# Mutating a minibinder against a DUF1203 protein

Our target was a DUF1203 domain-containing protein from Hyphomicrobiales.

Target sequence: MPFRIRGIDPAAVAAAFALDDDGLAAIGAVRVIAEAGGGYPCRITLEEAEAGEDLILMNYEHQPASSPYGSRGPIYVRRRGLDRAGPLVLDHVPAQIRTRLLSVRAYDAADMIVEAEVVEGTELEALATAWLARPAIAYLHVHFARRGCFAARVERA

Starting minibinder: RLAAKVEERARELGITWEEFERAMRDLGHVPRKILEIIKASEDPSDDKLADAAVAVAEAYLARQ

Computed backbone of the complex, before any changes:
């Protein structure tokens, strides 16, 4: 089953970059400077931030569902790339995801989790292909397993 | 008030306050919190926030 991954619409977060530190705190966000060695996956560009780059770490409602699985969690966003639509990736797993241990959750149309697995990022393509072939599965959410950050929504292409 | 500045800026682009509010709410949790900051602020001099909020609302509405 073909699949797609899309970065978050920059309009959903871009105005946060106009806030000062007090405004960021009021929305549950903090400014972060990326340290060397990686570990700053951006949810807009689907790329790692560069060392020294300004980021916002924010609480983001990745699952706005009214089901028991409604949830918010941390994401990083970089200022770069906010002036264009986020990337659309077909039948391909971005490197920031492929290189990490993942928690993958399959949801039905009522936003209930019906399958869940922990897999290496290199296994996501096969898992997504298999699960999205099942009519009962409407979409997937991928989290980075260690810190739990939301990494991607995966849909049939 | 900042909300009045935002309303004035939105109207220059043909966007009513009601359309602006709907756009911010539709864009999700973060723009909804920013909308509340705008409504609560008495500082009309925050041009950066006003311009940023109107810009994201305009981009969203143009795609509808």
């Amino acid at each position: 089953m073909p699949f797609r991954i899309r970065g978050i619409d920059p309009a959903a977060v871009a105005a946060a970059f106009a806030l000062d530190d007090d405004g960021l705190a009021a929305i549950g966000a903090v400014r972060v400077i990326a340290e060397a060695g990686g570990g700053y996956p951006c949810r807009i560009t689907l790329e790692e931030a560069e060392a020294g780059e300004d980021l916002i770490l924010m609480n983001y409602e990745h699952q706005p569902a009214s089901s028991p699985y409604g949830s918010r969690g941390p994401i990083y966003v970089r200022r770069r790339g906010l002036d264009r639509a986020g990337p659309l990736v077909l039948d391909h797993v971005p490197a920031q995801i492929r290189t990490r241990l993942l928690s993958v959750r399959a949801y039905d149309a009522a936003d209930m989790i019906v399958e869940a697995e922990v897999v290496e990022g290199t296994e996501l393509e096969a898992l997504a292909t298999a699960w999205l072939a099942r009519p009962a599965i409407a979409y997937l959410h991928v989290h980075f397993a260690r810190r739990g950050c939301f990494a991607a929504r995966v849909e049939r292409a | 008030r900042l909300a009045a500045k935002v309303e004035e800026r939105a109207r220059e682009l043909g966007i009513t306050w009601e359309e602006f509010e709907r756009a911010m709410r539709d864009l999700g949790h973060v723009p909804r919190k920013i909308l509340e900051i705008i409504k609560a602020s008495e500082d009309p001099s925050d041009d950066k926030l006003a311009d940023a909020a109107v810009a994201v609302a305009e981009a969203y509405l143009a795609r509808q």

Every structure and binding effect described here was predicted by computation, not measured.

## L27R + R63S

The first mutant changed two binder residues at once. Leu27, in helix 2, rested against the target's Ala11, and Arg63, in helix 4, formed a salt bridge with the target's Asp9.

Predicted affinity decreased sharply, and the starting design remained the running best. The mutant could not be placed on the target with any confidence. Losing a hydrophobic contact and a charge pair together may have been too much, but we could not divide the blame.

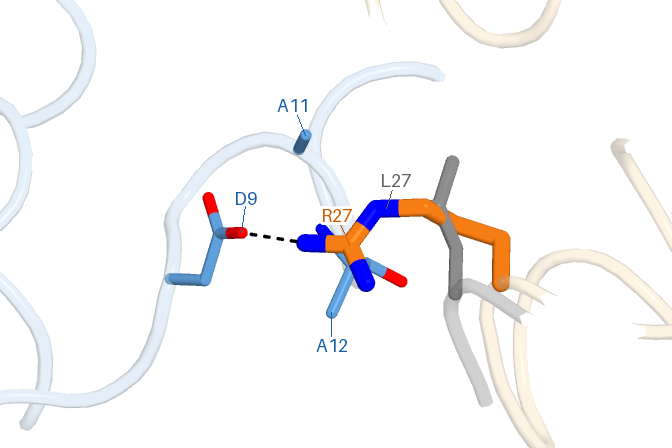
The L27R site with target Asp9, Ala11 and Ala12, showing the old side chain in gray, the new one in orange and target residues in blue. Only one of the repeated predictions is pictured each time, with dashes for its possible hydrogen bonds; a bond that most other predictions lack is treated as absent in the text.

## A59V

Next came Ala59, in the binder's helix 4, which had no lasting contact with the target.

The modelled interaction got stronger, and this mutant became the running best. Valine made no lasting contact either, so the interface did not explain the gain.

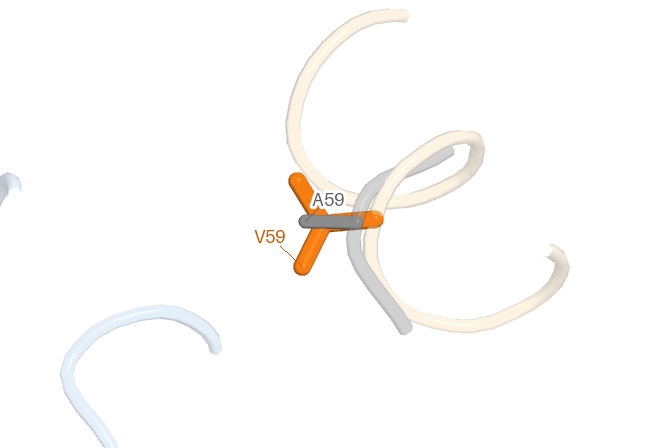
The A59V site, with no target residue near enough to draw.

## R63P

We then returned to the binder's Arg63, the partner of target Asp9, and put proline in its place.

This was expected to hurt badly, and arginine stayed. Pro63 had no persistent contact with the target. Losing the salt bridge was a likely cause, and proline, which lacks a backbone amide hydrogen, may also have disturbed the end of the helix.

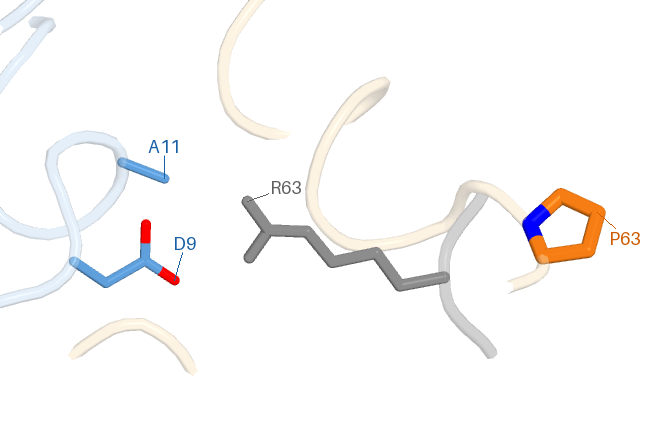
R63P beside target Asp9 and Ala11.

## P31N

The binder's Pro31, in helix 3, lay against target Ala12. Here it became asparagine.

Predicted affinity increased, and P31N joined A59V in the running best. Asn31 hydrogen-bonded to the backbone of target Ala11 and Ala12, while binder Val30 gained a contact with target Val13, and binder Val56 with target Ala15. Why might a polar residue suit such an alanine-rich patch? Small side chains can leave the backbone accessible, and a short amide can offer it hydrogen bonds that proline cannot.

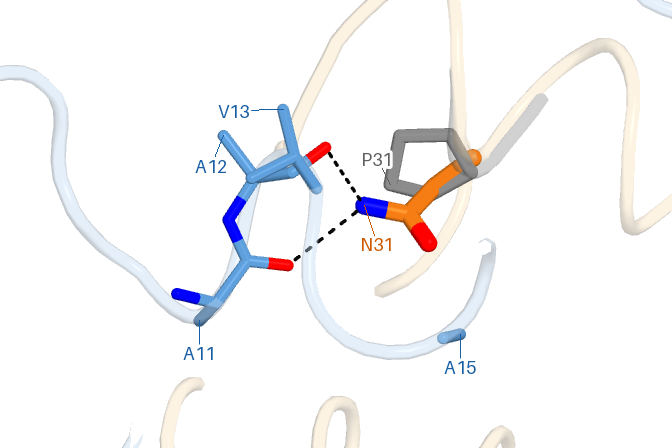
P31N with target Ala11, Ala12, Val13 and Ala15.

## D26E

Asp26, in the binder's helix 2, had no regular partner on the target. Glutamate lengthened it by one carbon.

Predicted affinity was essentially unchanged, and the mutation was not kept. Glu26 found no partner either, as seemed reasonable for a swap that preserved charge outside the interface.

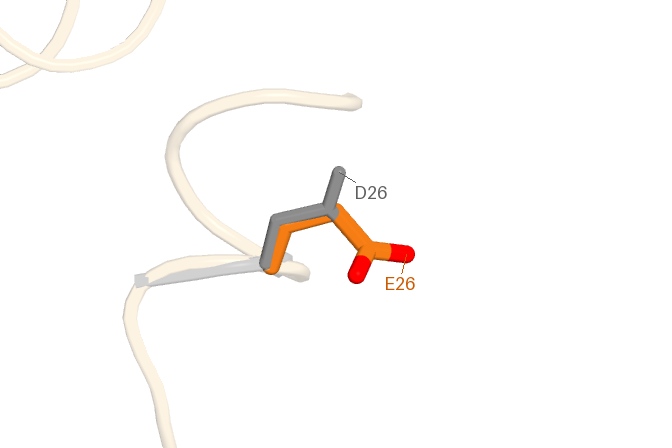
The D26E site, where no target residue lies close enough to appear.

## K33D

Lys33, in the binder's helix 3, touched target Ile27 and sat near the like charge of target Arg72. This mutation reversed its charge.

The modelled interaction stayed about as strong, so lysine remained. Asp33 still touched Ile27. Binder His29 gained contact with target Tyr60 and a hydrogen bond to the backbone of target Glu61, but left Arg72. The binder also lost Arg32's salt bridge to Glu61 and Val56's contact with target Ala11. Any relief from repulsion may have been cancelled by those losses.

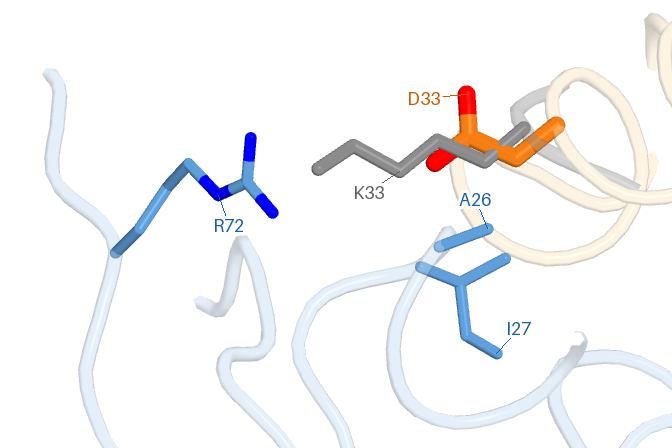
K33D near target Ala26, Ile27 and Arg72.

## H29S

Now consider the binder's His29, also in helix 3. It leaned against target Glu61 and Arg72, hydrogen-bonding to the latter, and was shortened to serine.

This was expected neither to help nor to hurt, and the running best stood. Ser29 only grazed those two residues, which suggested that histidine's contacts had contributed little overall.

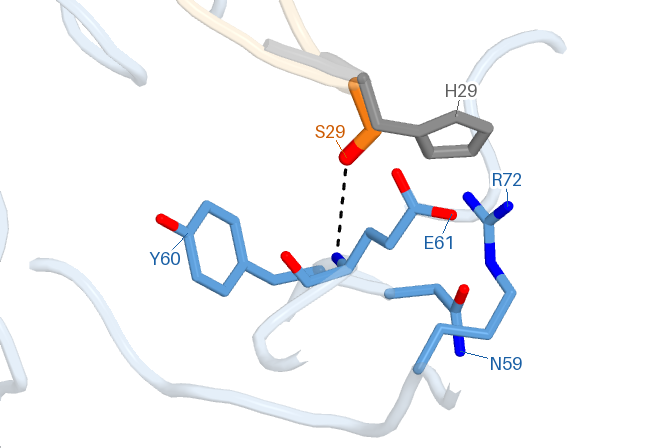
H29S facing target Asn59, Tyr60, Glu61 and Arg72.

## H29Q + D46N

The same histidine, still against target Glu61 and Arg72, next became glutamine. Alongside it, Asp46, a binder loop residue with no stable target contact, became asparagine.

The pair was expected to enhance affinity, and both mutations entered the running best. Gln29 hydrogen-bonded to the backbone of target Asn59 and Glu61 and lay against Tyr60 and Glu61, while Asn46 stayed clear of the target. Glutamine's long, flexible amide plausibly reached a strand backbone that serine could not. Still, neither mutation was tested alone, and removing the charge at position 46 could have contributed.

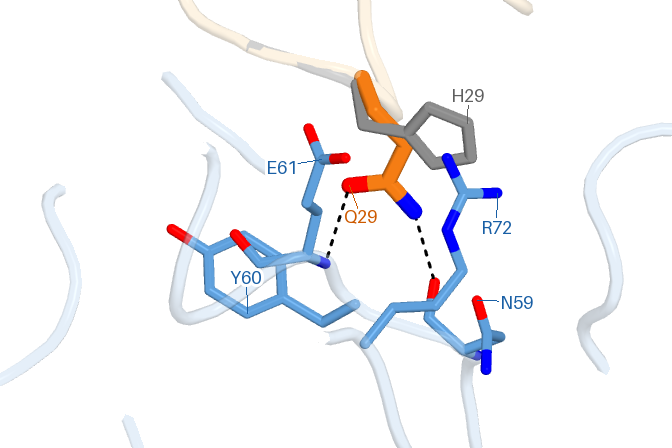
H29Q alongside target Asn59, Tyr60, Glu61 and Arg72.

## R63E

By now the binder's Arg63 both paired with target Asp9 and hydrogen-bonded to the backbone of target Ala85. This mutant carried glutamate there.

The modelled interaction got weaker, and the mutation was dropped. Glu63 made neither bond and placed a negative charge near Asp9, probably turning an attraction into a repulsion.

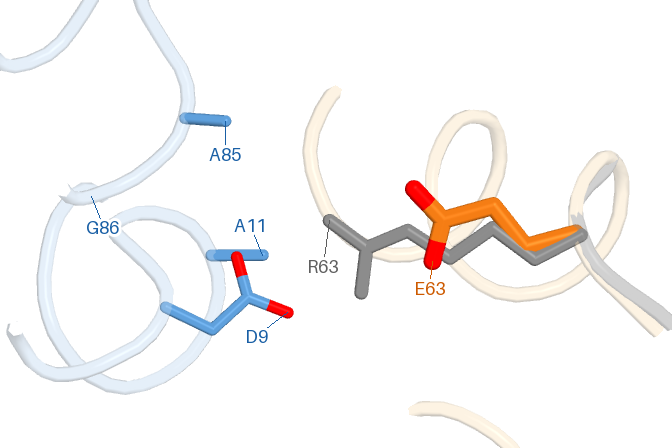
R63E with target Asp9, Ala11, Ala85 and Gly86.

## K33L + I37V

Both of these positions lay in the binder's helix 3. Lys33 touched target Ile27, close to Arg72, and Ile37 covered target Gly23.

Predicted affinity hardly moved, and neither mutation was carried forward. Leu33 kept the Ile27 contact, whereas the shorter Val37 merely brushed target Leu19, Gly23, Ala26 and Ile27. Binder Gln29 picked up target Arg72, and binder Ile34 picked up Ile27. Gains and losses may have balanced, though removing lysine's charge had again brought no evident benefit.

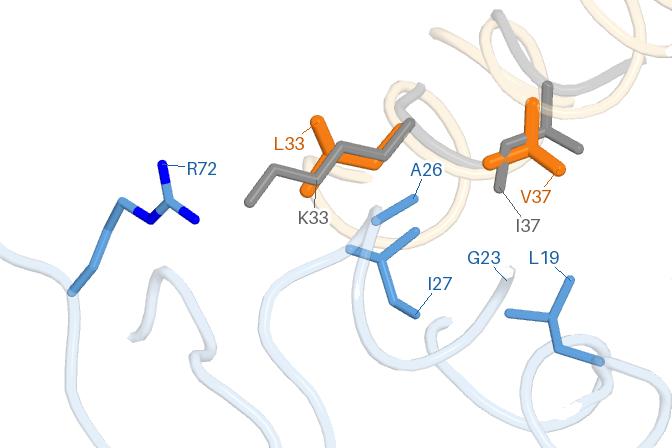
K33L + I37V opposite target Leu19, Gly23, Ala26, Ile27 and Arg72.

## R63S

Serine at binder position 63 now appeared on its own, replacing the arginine that bonded to target Asp9 and the Ala85 backbone.

It was expected to reduce affinity, so the running best kept Arg63. Serine held no lasting contact with the target. Proline, glutamate and serine differ greatly, yet each lowered predicted affinity, pointing to the loss of arginine's reach and positive charge as the shared cause.

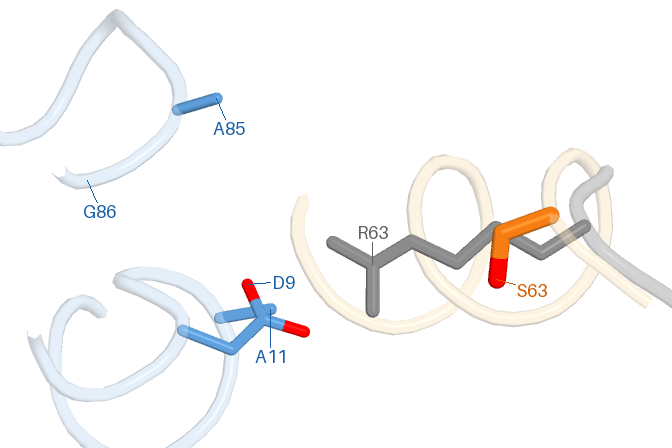
R63S near target Asp9, Ala11, Ala85 and Gly86.

## K48S + A52I

In the binder's helix 4, Lys48 lay against target Ala18, and Ala52 against target Ala15. This mutant shrank the first and enlarged the second.

The modelled interaction was much the same, and the pair was set aside. Ser48 scarcely reached Ala18, while Ile52 spanned target Ala14 and Ala15. Binder Ile37 gained target Leu19, and binder Asn46 hydrogen-bonded to the Ala18 backbone, but binder Val56 lost Ala15. The contacts seemed to have been redistributed with no net gain.

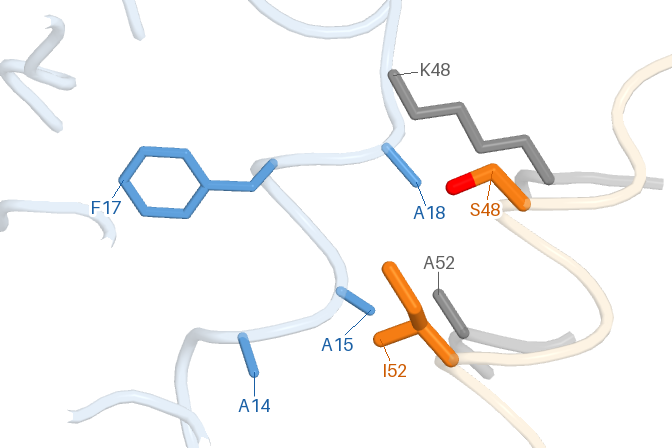
K48S + A52I against target Ala14, Ala15, Phe17 and Ala18.

## N31L + V59I

The binder's Asn31, hydrogen-bonded to the backbone of target Ala11 and Ala12, became leucine. Its Val59, by then just skimming target Ala11 and Ala85, became isoleucine.

Predicted affinity decreased steeply, and both mutations were discarded. Leu31 touched Ala12 without those hydrogen bonds, and Ile59 had no consistent target contact. Binder Leu27 gained Ala12, while binder Val56 lost target Ala15. Losing asparagine's close polar fit was the likelier cause, although isoleucine's share could not be separated.

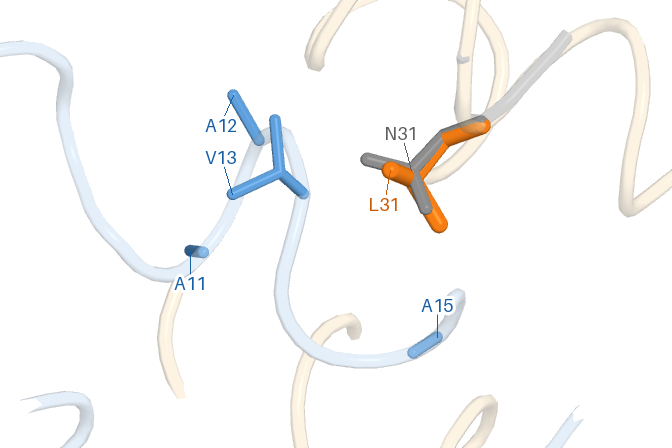
N31L with target Ala11, Ala12, Val13 and Ala15.

## A53L

Ala53, in the binder's helix 4, sat at the edge of contact with target Ala15. Leucine added bulk there.

The mutation was expected to hurt, and alanine stayed. Leu53 did reach Ala15, but binder Ala52 and Val56 both lost that residue, and binder Ile37 lost target Gly23. The larger side chain probably acted as a wedge, making its own contact at its neighbours' expense.

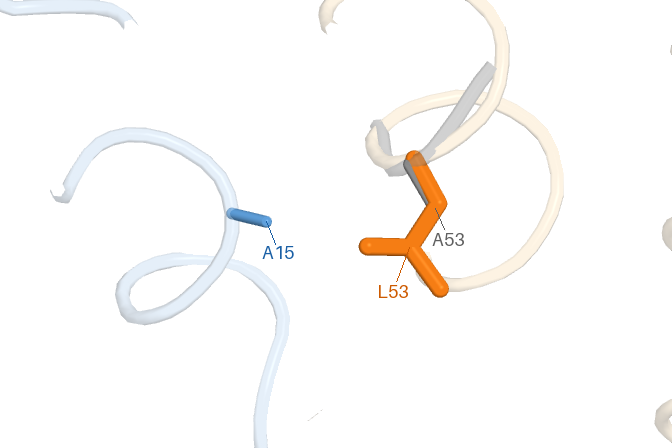
A53L beside target Ala15.

## L27G

This mutation removed the side chain of the binder's Leu27, which rested on target Ala11.

The modelled interaction got far weaker, leaving the running best as it was. Gly27 hardly met Ala11, and the binder shifted. Its Val30 gained target Ala15 and Ala16, and its Ile37 gained target Ala26. However, Gln29 lost its hydrogen bond to the backbone of target Asn59, and Asn31 lost those to Ala11 and Ala12. Leucine apparently helped hold these polar groups in register, and glycine may also have loosened helix 2.

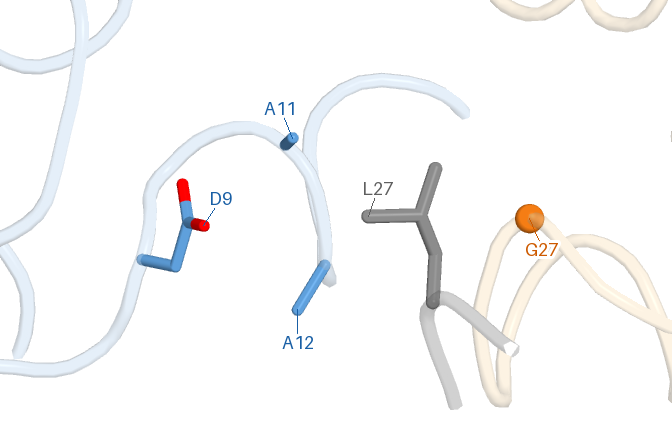
L27G near target Asp9, Ala11 and Ala12.

## N31Y + A52V

Here tyrosine replaced the binder's Asn31, which bonded to the backbone of target Ala11 and Ala12. Valine replaced its Ala52, which touched target Ala15.

The pair was expected to reduce affinity greatly and was not kept. Yet Tyr31 hydrogen-bonded to the backbone of target Ala11, Ala14 and Ala15 and lay against Ala11, Ala12 and Ala15, while Val52 touched Ala14 and Ala15. New hydrogen bonds also linked binder Gln29 to target Arg72, and binder Asn46 to the backbone of target Ala18.

What was lost? Binder Leu27 left Ala11, and binder Val56 left Ala15. Added bulk may have displaced them. The earlier tolerance of Ile52 cast suspicion on tyrosine, without isolating it.

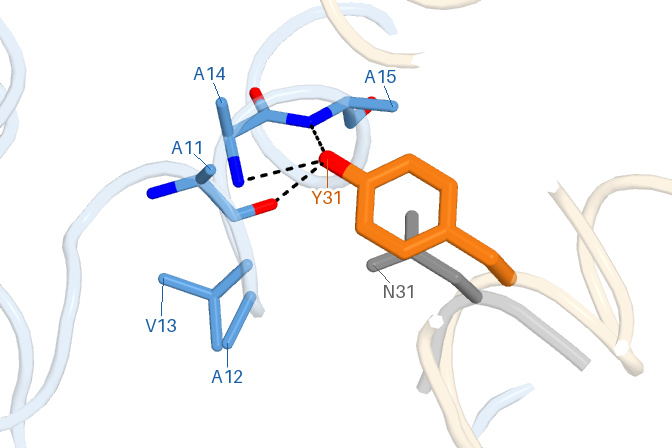
N31Y with target Ala11, Ala12, Val13, Ala14 and Ala15.

## The final design

The best design overall carried H29Q + P31N + D46N + A59V. Its predicted affinity was far higher than the starting design's, and its interface was modelled with confidence.

Final sequence: RLAAKVEERARELGITWEEFERAMRDLGQVNRKILEIIKASEDPSNDKLADAAVAVAEVYLARQ

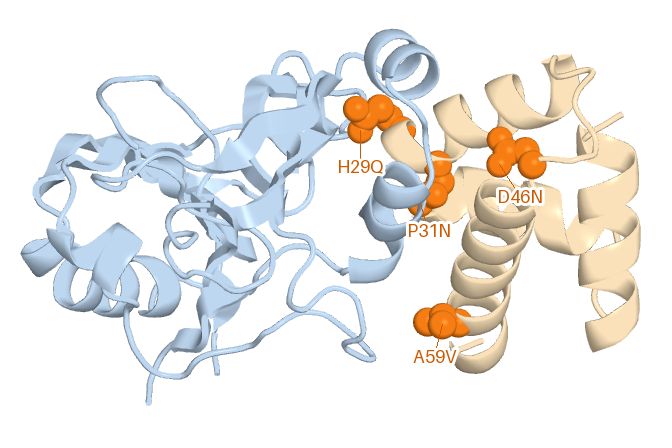
The whole final complex, with the target in pale blue, the binder in pale orange and side chains that differ from the start as orange spheres.

## What this target wanted

The predictions favored a snug hydrophobic fit around the target's alanine-rich helix. Binder Leu27 covered Ala11, Val30 met Val13, and Ile34, Leu49, Ala52 and Val56 gathered around Ala15 and Leu19. Valine was preferred to alanine at binder position 59, for reasons the contacts left open.

They also favored well-placed polar groups on the binder: a compact asparagine at 31 for the backbone of target Ala11 and Ala12, and a long, positive arginine at 63 for target Asp9. Glutamine at 29 suited the target's strand backbone, though its predicted benefit was seen only together with Asn46. Binder positions 26 and 33 tolerated the changes tried.

The predictions argued against stripping away Leu27, replacing Arg63, or adding bulk at 53 and probably at 31. On this surface, a larger side chain could gain contacts of its own and still weaken the modelled interaction, apparently by pushing its neighbours away.